# Nanobody replacements against a DUF465 domain-containing protein

The target is a DUF465 domain-containing protein from Alphaproteobacteria.

Target sequence: MVAYDEGAEDFYYGGYAMSLEEMIDELKTKHQALEAAIDEQIHRPHPDDIEIASLKKQKLRIKDEIATITNQ

Starting nanobody, numbered sequentially: EVQLLESGGGLVQPGGSLRLSCAASGRTIRFLTLAWFRQAPGKERELVSEIRIGGSTNYADSVKGRFTISRDNSKNTLYLQMNSLKPEDTAVYYCNARDLSRGGGYDYWGQGTLVTVSS

The predicted pose of the binder on its target:
């Protein structure tokens, strides 16, 4: 029996699978959501530059992930 | 790191209703794909319902029309409204959050909440 609370890694469950097309679509949706979040920040009276940088970094990771899973 | 905590499980009669909640902390759920899974004794864990970042939802055939998944990003919380409950819905229900930007998906899981539908 595996003990979850003894510093174990996150328990991965592999029964939930997306097709490659579904994964790409969800990554594109995440990219769009990140763009919206950046836009919201930029239009605030006092934009949070640390948050904006974090969001831009997340956007870059998505472009890299799409390229990786499509071999491009 | 995302931490997920389910609540709202319990004992209910057939035909009854329950609402499950999954409170997330550590990261906003806004950019995560969210799901409910369940595992009945002696069975494999199965997908119950999913809600994607853009808001589209999917349901297992066995729960369509009875269960409704929803999310509230401002409260960092995922919900499952379960109506017309049947004994076959008896299971431990798990909250899942998936980060697809990590090599085909990285899953975060809650501890589970027990739902018992008495016959």
């Amino acid at each position: 029996m595996v003990a979850y609370d003894e510093g174990a890694e996150d328990f991965y469950y592999g029964g939930y699978a997306m097709s490659l097309e579904e994964m790409i679509d969800e990554l594109k949706t995440k990219h769009q959501a990140l763009e919206a979040a950046i836009d919201e920040q930029i239009h605030r009276p006092h934009p949070d530059d640390i948050e904006i940088a974090s969001l831009k970094k997340q956007k870059l990771r998505i472009k890299d992930e799409i390229a990786t899973i499509t071999n491009q | 790191e995302v931490q997920l905590l389910e609540s709202g499980g319990g004992l209910v009669q057939p035909g009854g209703s329950l609402r499950l909640s999954c409170a997330a902390s550590g990261r906003t759920i806004r950019f995560l794909t969210l799901a409910w899974f369940r595992q009945a004794p002696g069975k494999e864990r199965e997908l119950v319902s999913e809600i994607r970042i853009g808001g589209s939802t999917n349901y297992a055939d066995s729960v369509k029309g009875r269960f409704t998944i929803s999310r509230d990003n401002s409260k960092n919380t995922l919900y499952l409204q379960m109506n017309s409950l049947k004994p076959e819905d008896t299971a431990v229900y798990y909250c899942n959050a998936r980060d697809l930007s990590r090599g085909g998906g990285y899953d975060y899981w809650g501890q589970g909440t027990l739902v018992t539908v008495s016959s």

All structures and effects on binding described here come from computation, not from experiment.

## Trial 1: T33N + Y106R + Y108G

What happens when the binder takes T33N in CDR1 and loses two CDR3 tyrosines?

Prediction: The combination is predicted to be strongly deleterious, with no reliable binding pose. T33 hydrogen-bonds to target E26, whereas neither tyrosine has a steady target contact. Losing that bond or unsettling CDR3 could be responsible.

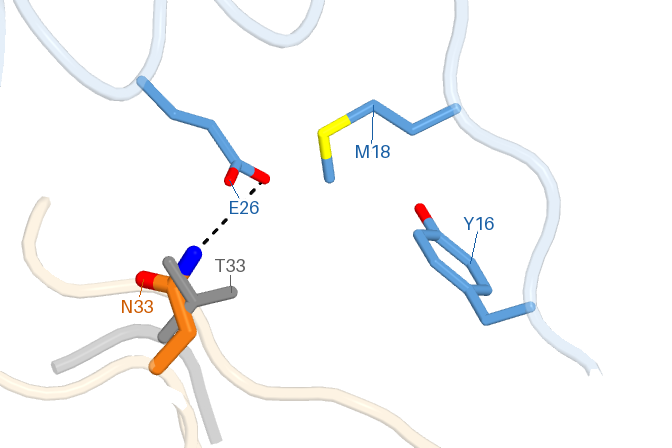
T33N near target Y16, M18 and E26, with the old side chain gray, the new one orange and target residues blue. Each close-up shows one of several predicted models, with close polar atoms joined by dashes; the discussion ignores those that don't recur across predictions.

## Trial 2: F31W + T33H + L100F

How do larger rings at three binder contact positions fare?

Prediction: Predicted affinity falls sharply, and the complex cannot be modelled confidently. F31 originally rests against target K30, A33, L34, A37 and L55, and L100 against target M18, M23, E26 and L27. Larger rings may crowd these sites, while histidine may disturb the bond from T33.

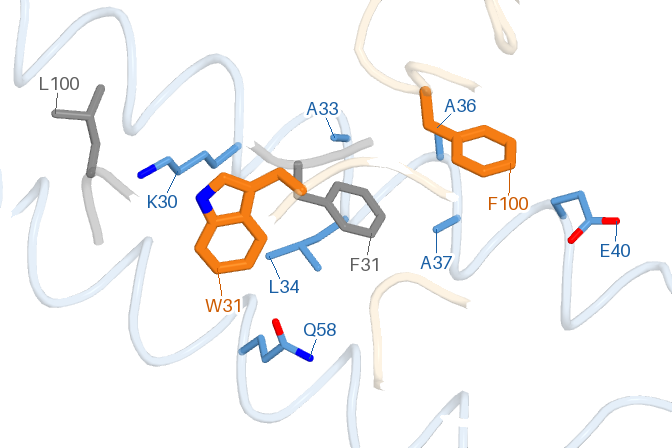
F31W and L100F, with target K30, A33, L34 and A37.

## Trial 3: G104S + D107H

What do these two CDR3 replacements do?

Prediction: They are predicted to be neutral, so the starting sequence remains the working design. The G104 backbone bond to target E65 gives way to a glancing contact, and position 107 stays peripheral. Binder S101 gains packing on target I62 as binder E50 loses it on target Y16, perhaps an even trade.

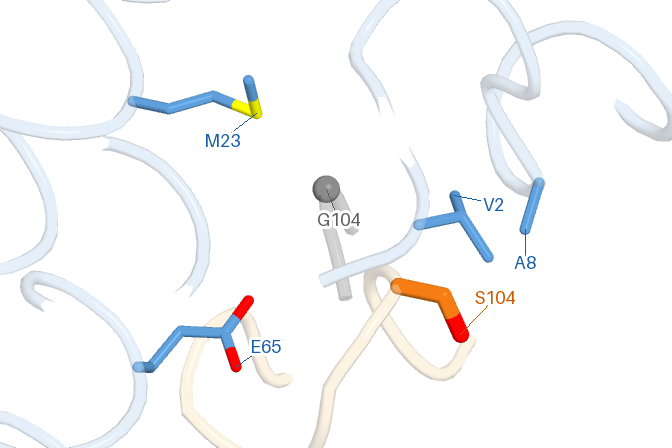
G104S beside target A8 and E65.

## Trial 4: F31I + G54R

What follows from isoleucine in CDR1 and arginine in CDR2?

Prediction: The pair underperforms badly in silico and yields no dependable pose. Branched isoleucine may not cover the helical surface that the F31 ring does. Arginine also adds bulk where G54 only grazes target T29, so either could be at fault.

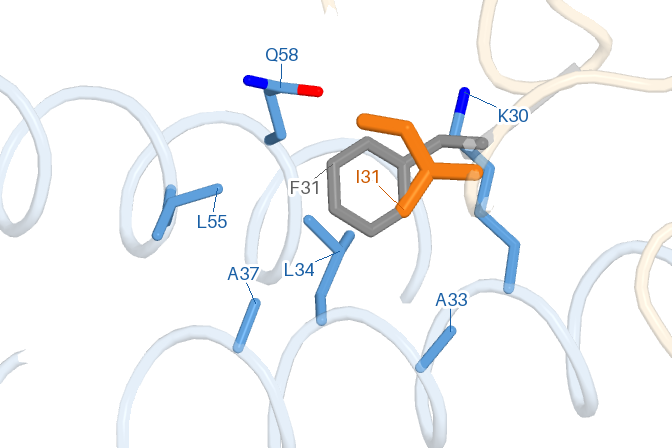
F31I with target K30, A33, L34, A37 and L55.

## Trial 5: T33I + S101D + Y106L

How does the binder respond to two aliphatic residues and a new acid?

Prediction: The set is predicted to be tolerated, without a gain, and is not kept. I33 packs on target E26 but cannot hydrogen-bond to it. D101 trades serine's bond to target K30 for salt bridges with target K30 and R61, while L106 stays off the interface. As the pose shifts, packing on target Y16 and M18 thins, possibly offsetting the new bridges.

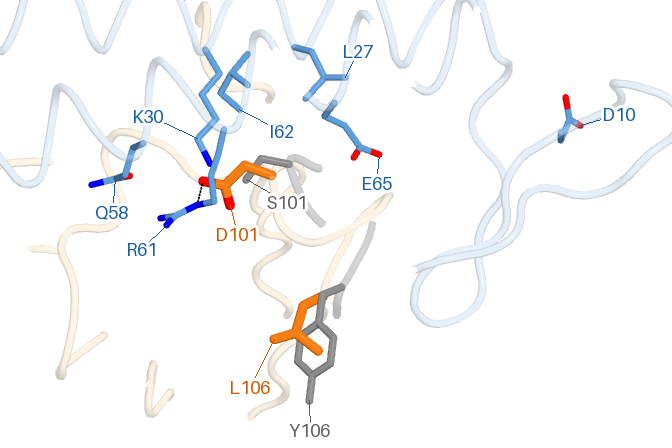
S101D and Y106L, with target K30, R61 and I62.

## Trial 6: E50I + R52Y + G103K

What if CDR2 gives up two charges while CDR3 gains one?

Prediction: These replacements are predicted to impair binding. I50 still packs on target Y16 but lacks glutamate's hydrogen bond. Y52 reduces the salt bridge with target E22 to a hydrogen bond, plausibly a poorer match for this acidic patch. K103 only brushes target E65, and binder G104 loses its bond there.

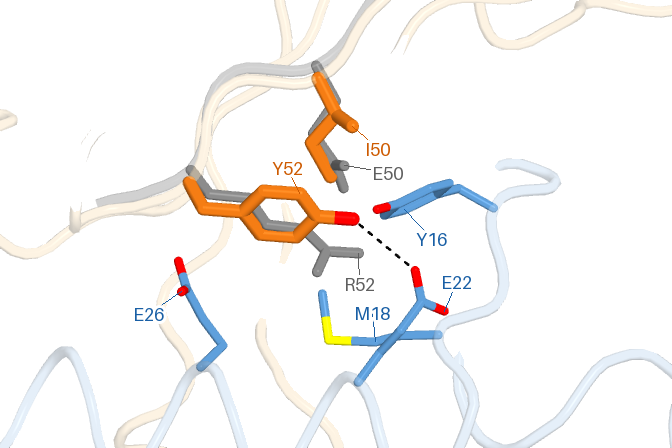
R52Y and E50I, with target Y16, M18, E22 and E26.

## Trial 7: R30Y + F31L + G104Y

What comes of changing two CDR1 neighbors along with a CDR3 glycine?

Prediction: The trio is predicted to be severely damaging, and no trustworthy pose emerges. Tyrosine cannot reproduce the R30 salt bridge to target E40, leucine offers less surface than F31, and Y104 may restrict the loop. Their separate effects are unknown.

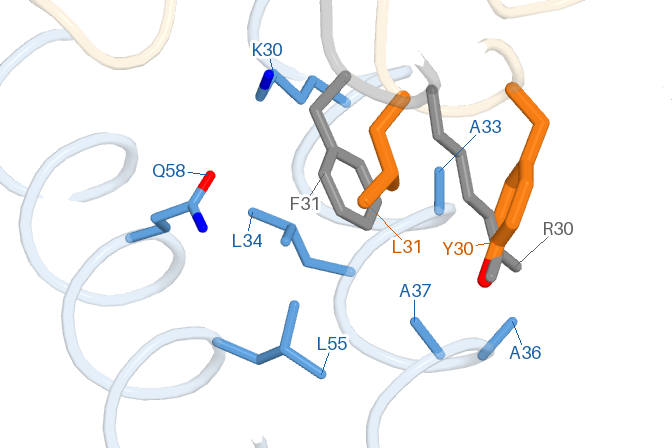
F31L and R30Y, with target A33, L34, A37 and L55.

## Trial 8: N96M + L100I + G104R

How do three replacements spread along CDR3 perform?

Prediction: Predicted affinity rises, and this becomes the working design. N96 has no steady target contact, but M96 reaches the ring of target Y16 in a shifted pose. I100 keeps leucine's contacts with target M23, E26 and L27, exchanging target M18 for K30. R104 gives up the backbone bond to target E65 and merely skims target E9. Better nonpolar packing is a plausible cause, though no replacement is tested alone.

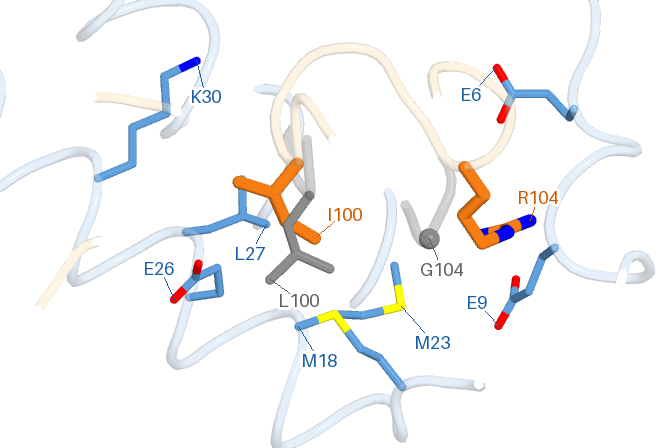
L100I and G104R, with target E9, M23, E26, L27 and K30.

## Trial 9: T33R + R98V + S101E

What is the effect of rearranging the charges in CDR1 and CDR3?

Prediction: The variant falls far short of the working design in silico. R33 turns a hydrogen bond with target E26 into a salt bridge, and E101 bridges to target K30 and R61. However, V98 contacts target Y13 where arginine lay against target Y16, the pose moves, and binder I53 leaves target T29. The added salt bridges apparently cannot make up for the disturbed fit.

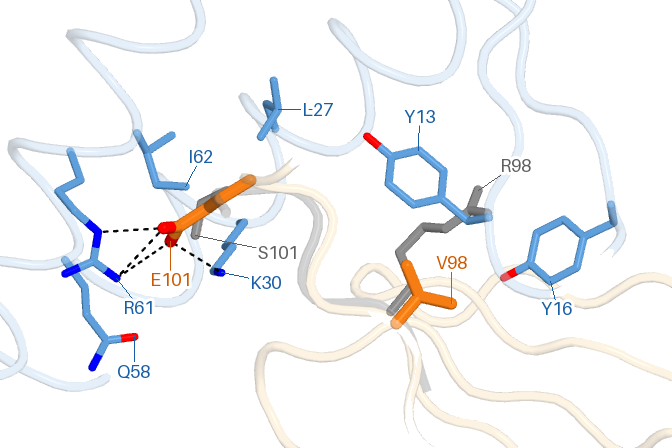
S101E and R98V, with target Y13, Y16, K30 and R61.

## Trial 10: D99N + G103D + D107N

What happens when CDR3 loses two aspartates and gains one elsewhere?

Prediction: A large drop in affinity is predicted. N99 holds target K30 by a hydrogen bond in place of the salt bridge, D103 finds no steady partner, and N107 remains marginal. The pose shifts, and binder E50 and M96 stop packing on target Y16. Both the lost charge pair and the lost packing may matter.

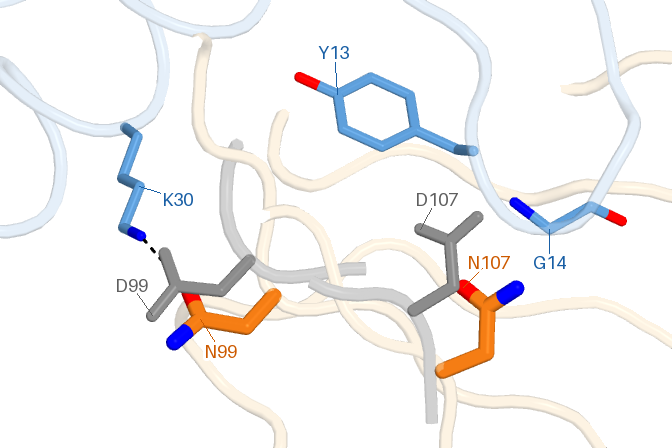
D107N and D99N, with target Y13, G14 and K30.

## Trial 11: F31W + R52P + G105L

How does one replacement in each CDR play out?

Prediction: Together they are predicted to be highly deleterious, leaving the pose uncertain. Proline removes the R52 side chain, which bridges to target E22 and lies against target M18 and E26. Tryptophan may again overfill the F31 site, while G105 has no steady contact to lose.

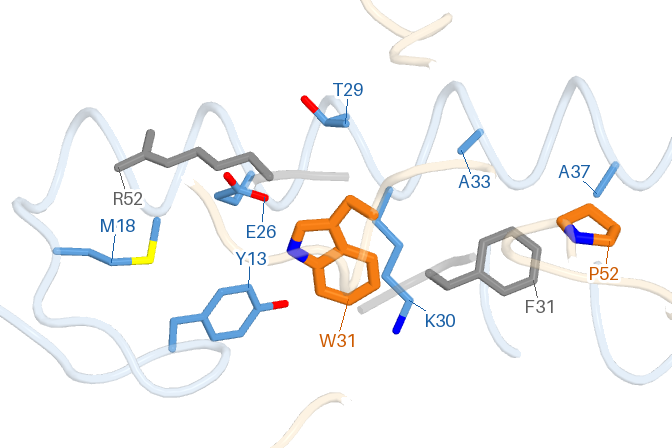
F31W and R52P, with target M18, E26, K30 and A33.

## Trial 12: E50P + R102E

What do a proline in CDR2 and a charge reversal in CDR3 bring?

Prediction: The pair is predicted to be beneficial and joins the working design. P50 gives up the hydrogen bond to target Y16 but keeps the packing. In the adjusted pose, binder T33 also packs on that tyrosine, binder R52 hydrogen-bonds to it, and binder F37 meets target G15. Position 102 goes from no steady contact to grazing target R61. A closer fit around target Y16, a more suitable charge near target R61, or both may explain the gain.

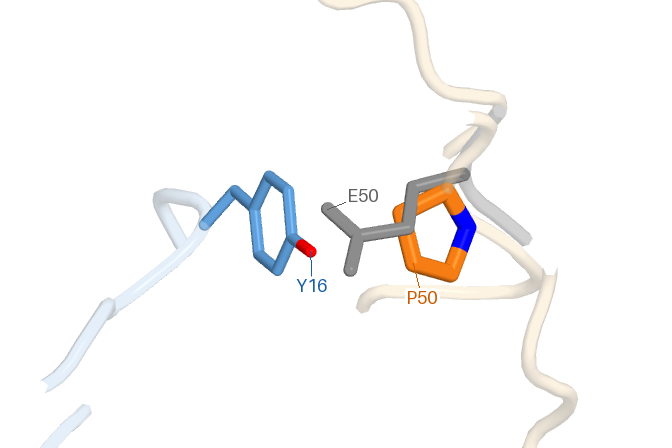
E50P beside target Y16.

## Trial 13: R30L + S101T

What results from leucine in CDR1 and threonine in CDR3?

Prediction: Predicted affinity falls. L30 loses arginine's salt bridge to target E40 and its packing on target A37. T101 keeps the hydrogen bond to target K30 but not serine's backbone bond to target R61. A new bond from binder R45 to the backbone of target G14 seems insufficient compensation.

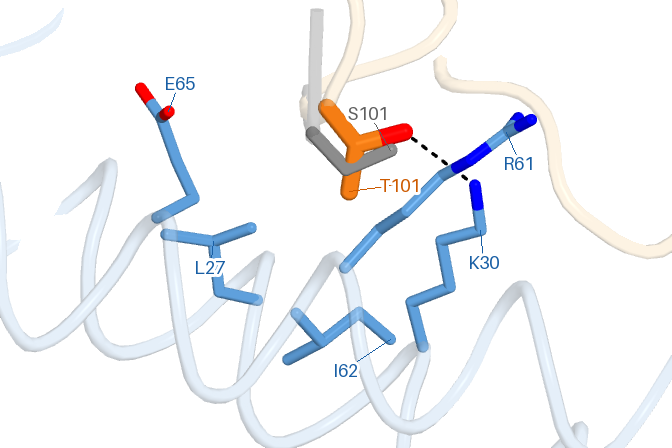
S101T with target K30, R61 and I62.

## Trial 14: R30S + P50E + E102L

What if glutamate returns to position 50, alongside serine at 30 and leucine at 102?

Prediction: The set is predicted to impair binding greatly. S30 loses hold of target A37 and E40, while L102 packs on target R61 without an opposing charge. E50 regains its bond to target Y16, but binder T33 loses packing on target Y16 and E26, and binder R52 on target M18. That bond may be worth less than the surrounding fit.

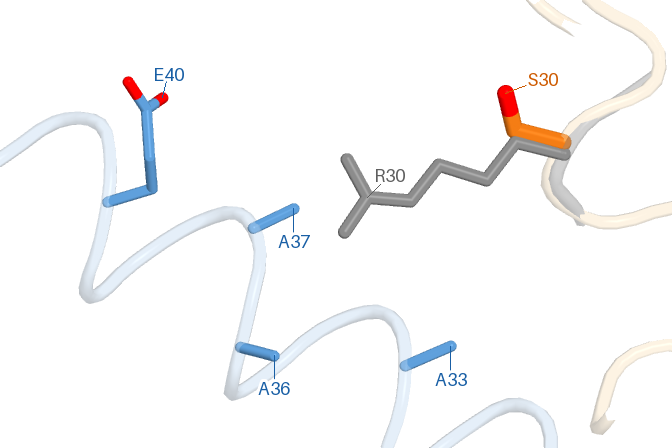
R30S with target A33, A36, A37 and E40.

## Trial 15: I53S + E102N

How do small polar residues fare at these CDR2 and CDR3 positions?

Prediction: They are predicted to be very damaging, with no convincing pose. I53 lies across target E26, T29 and K30, and its backbone bonds to target E26. Serine offers far less nonpolar surface, a likelier cause than the change at peripheral E102.

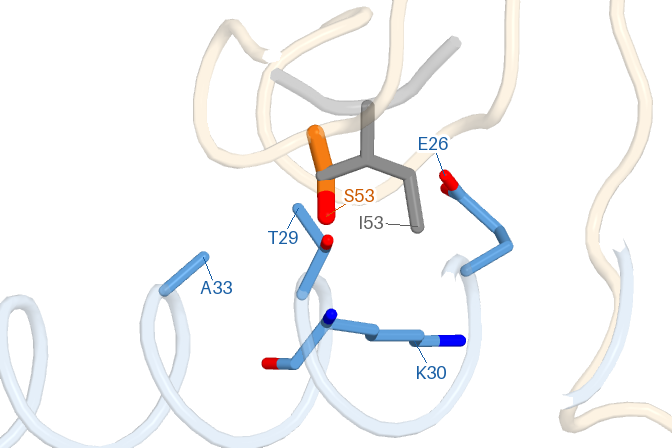
I53S with target E26, T29, K30 and A33.

## Trial 16: R98K + I100P + S101N

What follows from reworking the middle of CDR3?

Prediction: This variant underperforms in silico. K98 contacts target Y13 and loses arginine's packing and hydrogen bond at target Y16. P100 no longer reaches target M18 or M23. N101 still bonds to target K30 and R61, so the first two replacements look more costly.

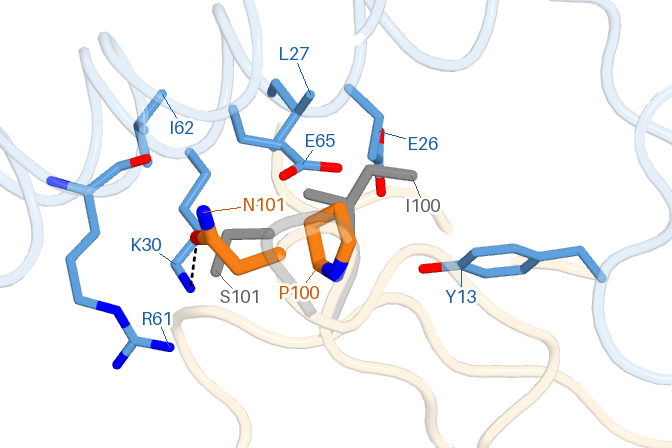
I100P and S101N, with target E26, L27, K30 and R61.

## Trial 17: R30M + R52F

What happens when two binder arginines become hydrophobic?

Prediction: The exchange is predicted to be deleterious. M30 makes no steady target contact. F52 packs on target Y16 and E26 but forfeits the salt bridge to target E22 and the hydrogen bond to target Y16. Binder T33 loses packing too. Nonpolar bulk seems a poor substitute for charge opposite these glutamates.

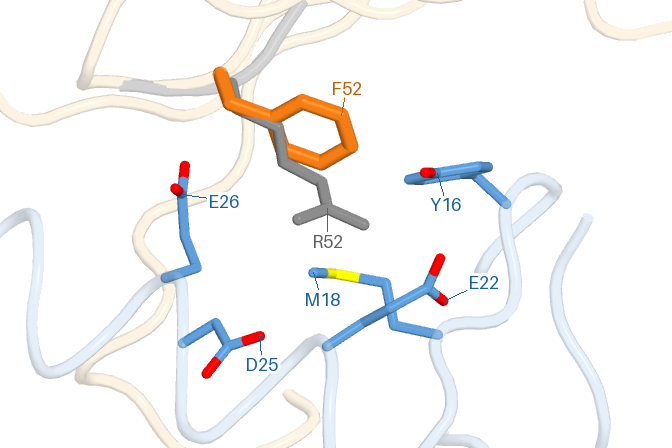
R52F with target Y16, M18, E22 and E26.

## Trial 18: T33N + I53N + D99Y

How does the binder handle two asparagines and a tyrosine across its CDRs?

Prediction: Predicted affinity falls steeply, and no pose can be assigned with confidence. T33 and I53 both pack on and hydrogen-bond to target E26, and D99 pairs with target K30. Altering all three probably undermines the grip on this helix.

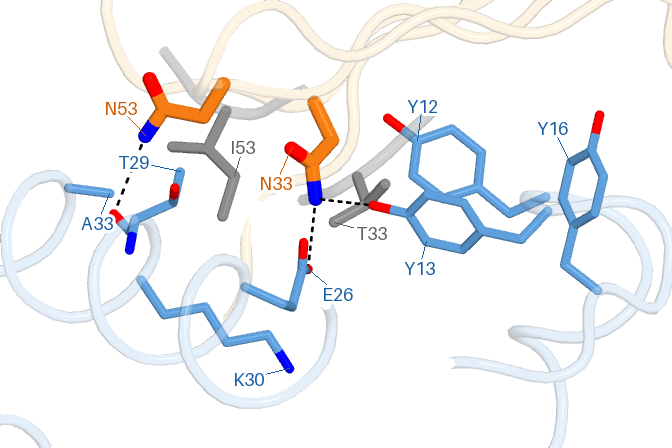
I53N and T33N, with target Y16, E26, T29 and K30.

## Trial 19: R30S + E102R

What does serine at 30 do when arginine returns to 102?

Prediction: The pair is predicted to impair binding. S30 again lacks arginine's contacts with target A37 and E40, and R102 puts a positive charge close to target R61 where glutamate offered a negative one. Both changes are plausibly unfavorable.

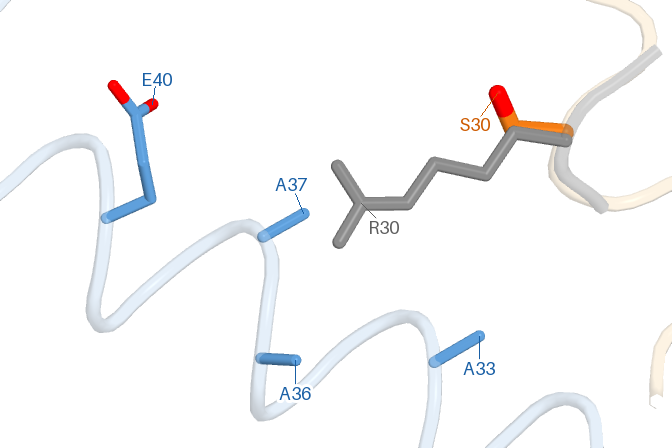
R30S near target A37 and E40.

## The final design

The best design carries E50P + N96M + L100I + R102E + G104R, from trials 8 and 12. It far outperforms the starting nanobody in silico, with a confidently modelled interface.

Final sequence: EVQLLESGGGLVQPGGSLRLSCAASGRTIRFLTLAWFRQAPGKERELVSPIRIGGSTNYADSVKGRFTISRDNSKNTLYLQMNSLKPEDTAVYYCMARDISEGRGYDYWGQGTLVTVSS

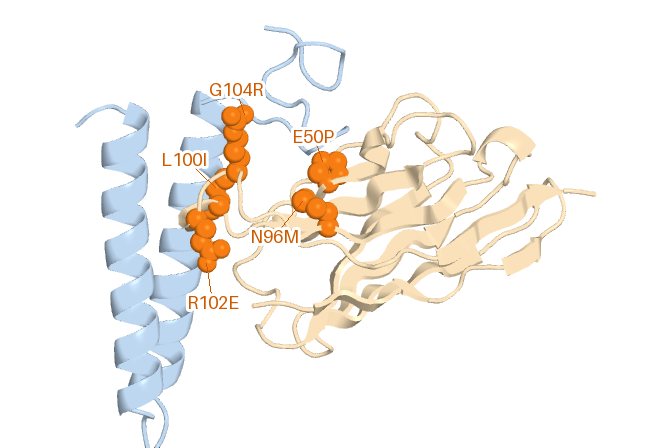
The whole final complex, with the target pale blue, the binder pale orange and side chains that differ from the start as orange spheres.

## What this target wants from a binder

Because replacements come in groups, each preference is an inference. Along the target's helices, the predictions favor well-fitted nonpolar side chains: binder F31 against target L34, A37 and L55, binder I53 against target T29, and binder I100 against target M23 and L27. They also favor enclosing target loop residue Y16 with binder T33, F37, L47, P50, M96 and R98.

Favored charge pairs are binder R30 with target E40, binder R52 with target E22, and binder D99 with target K30. Small hydroxyl side chains at binder 33 and 101 supply hydrogen bonds to target E26 and K30, though alternatives can be tolerated. An acid at binder 102 appears to suit nearby target R61.

The predictions argue against resizing binder F31, making binder 53 polar, removing the paired charges, or adding salt bridges at the expense of packing around target Y16.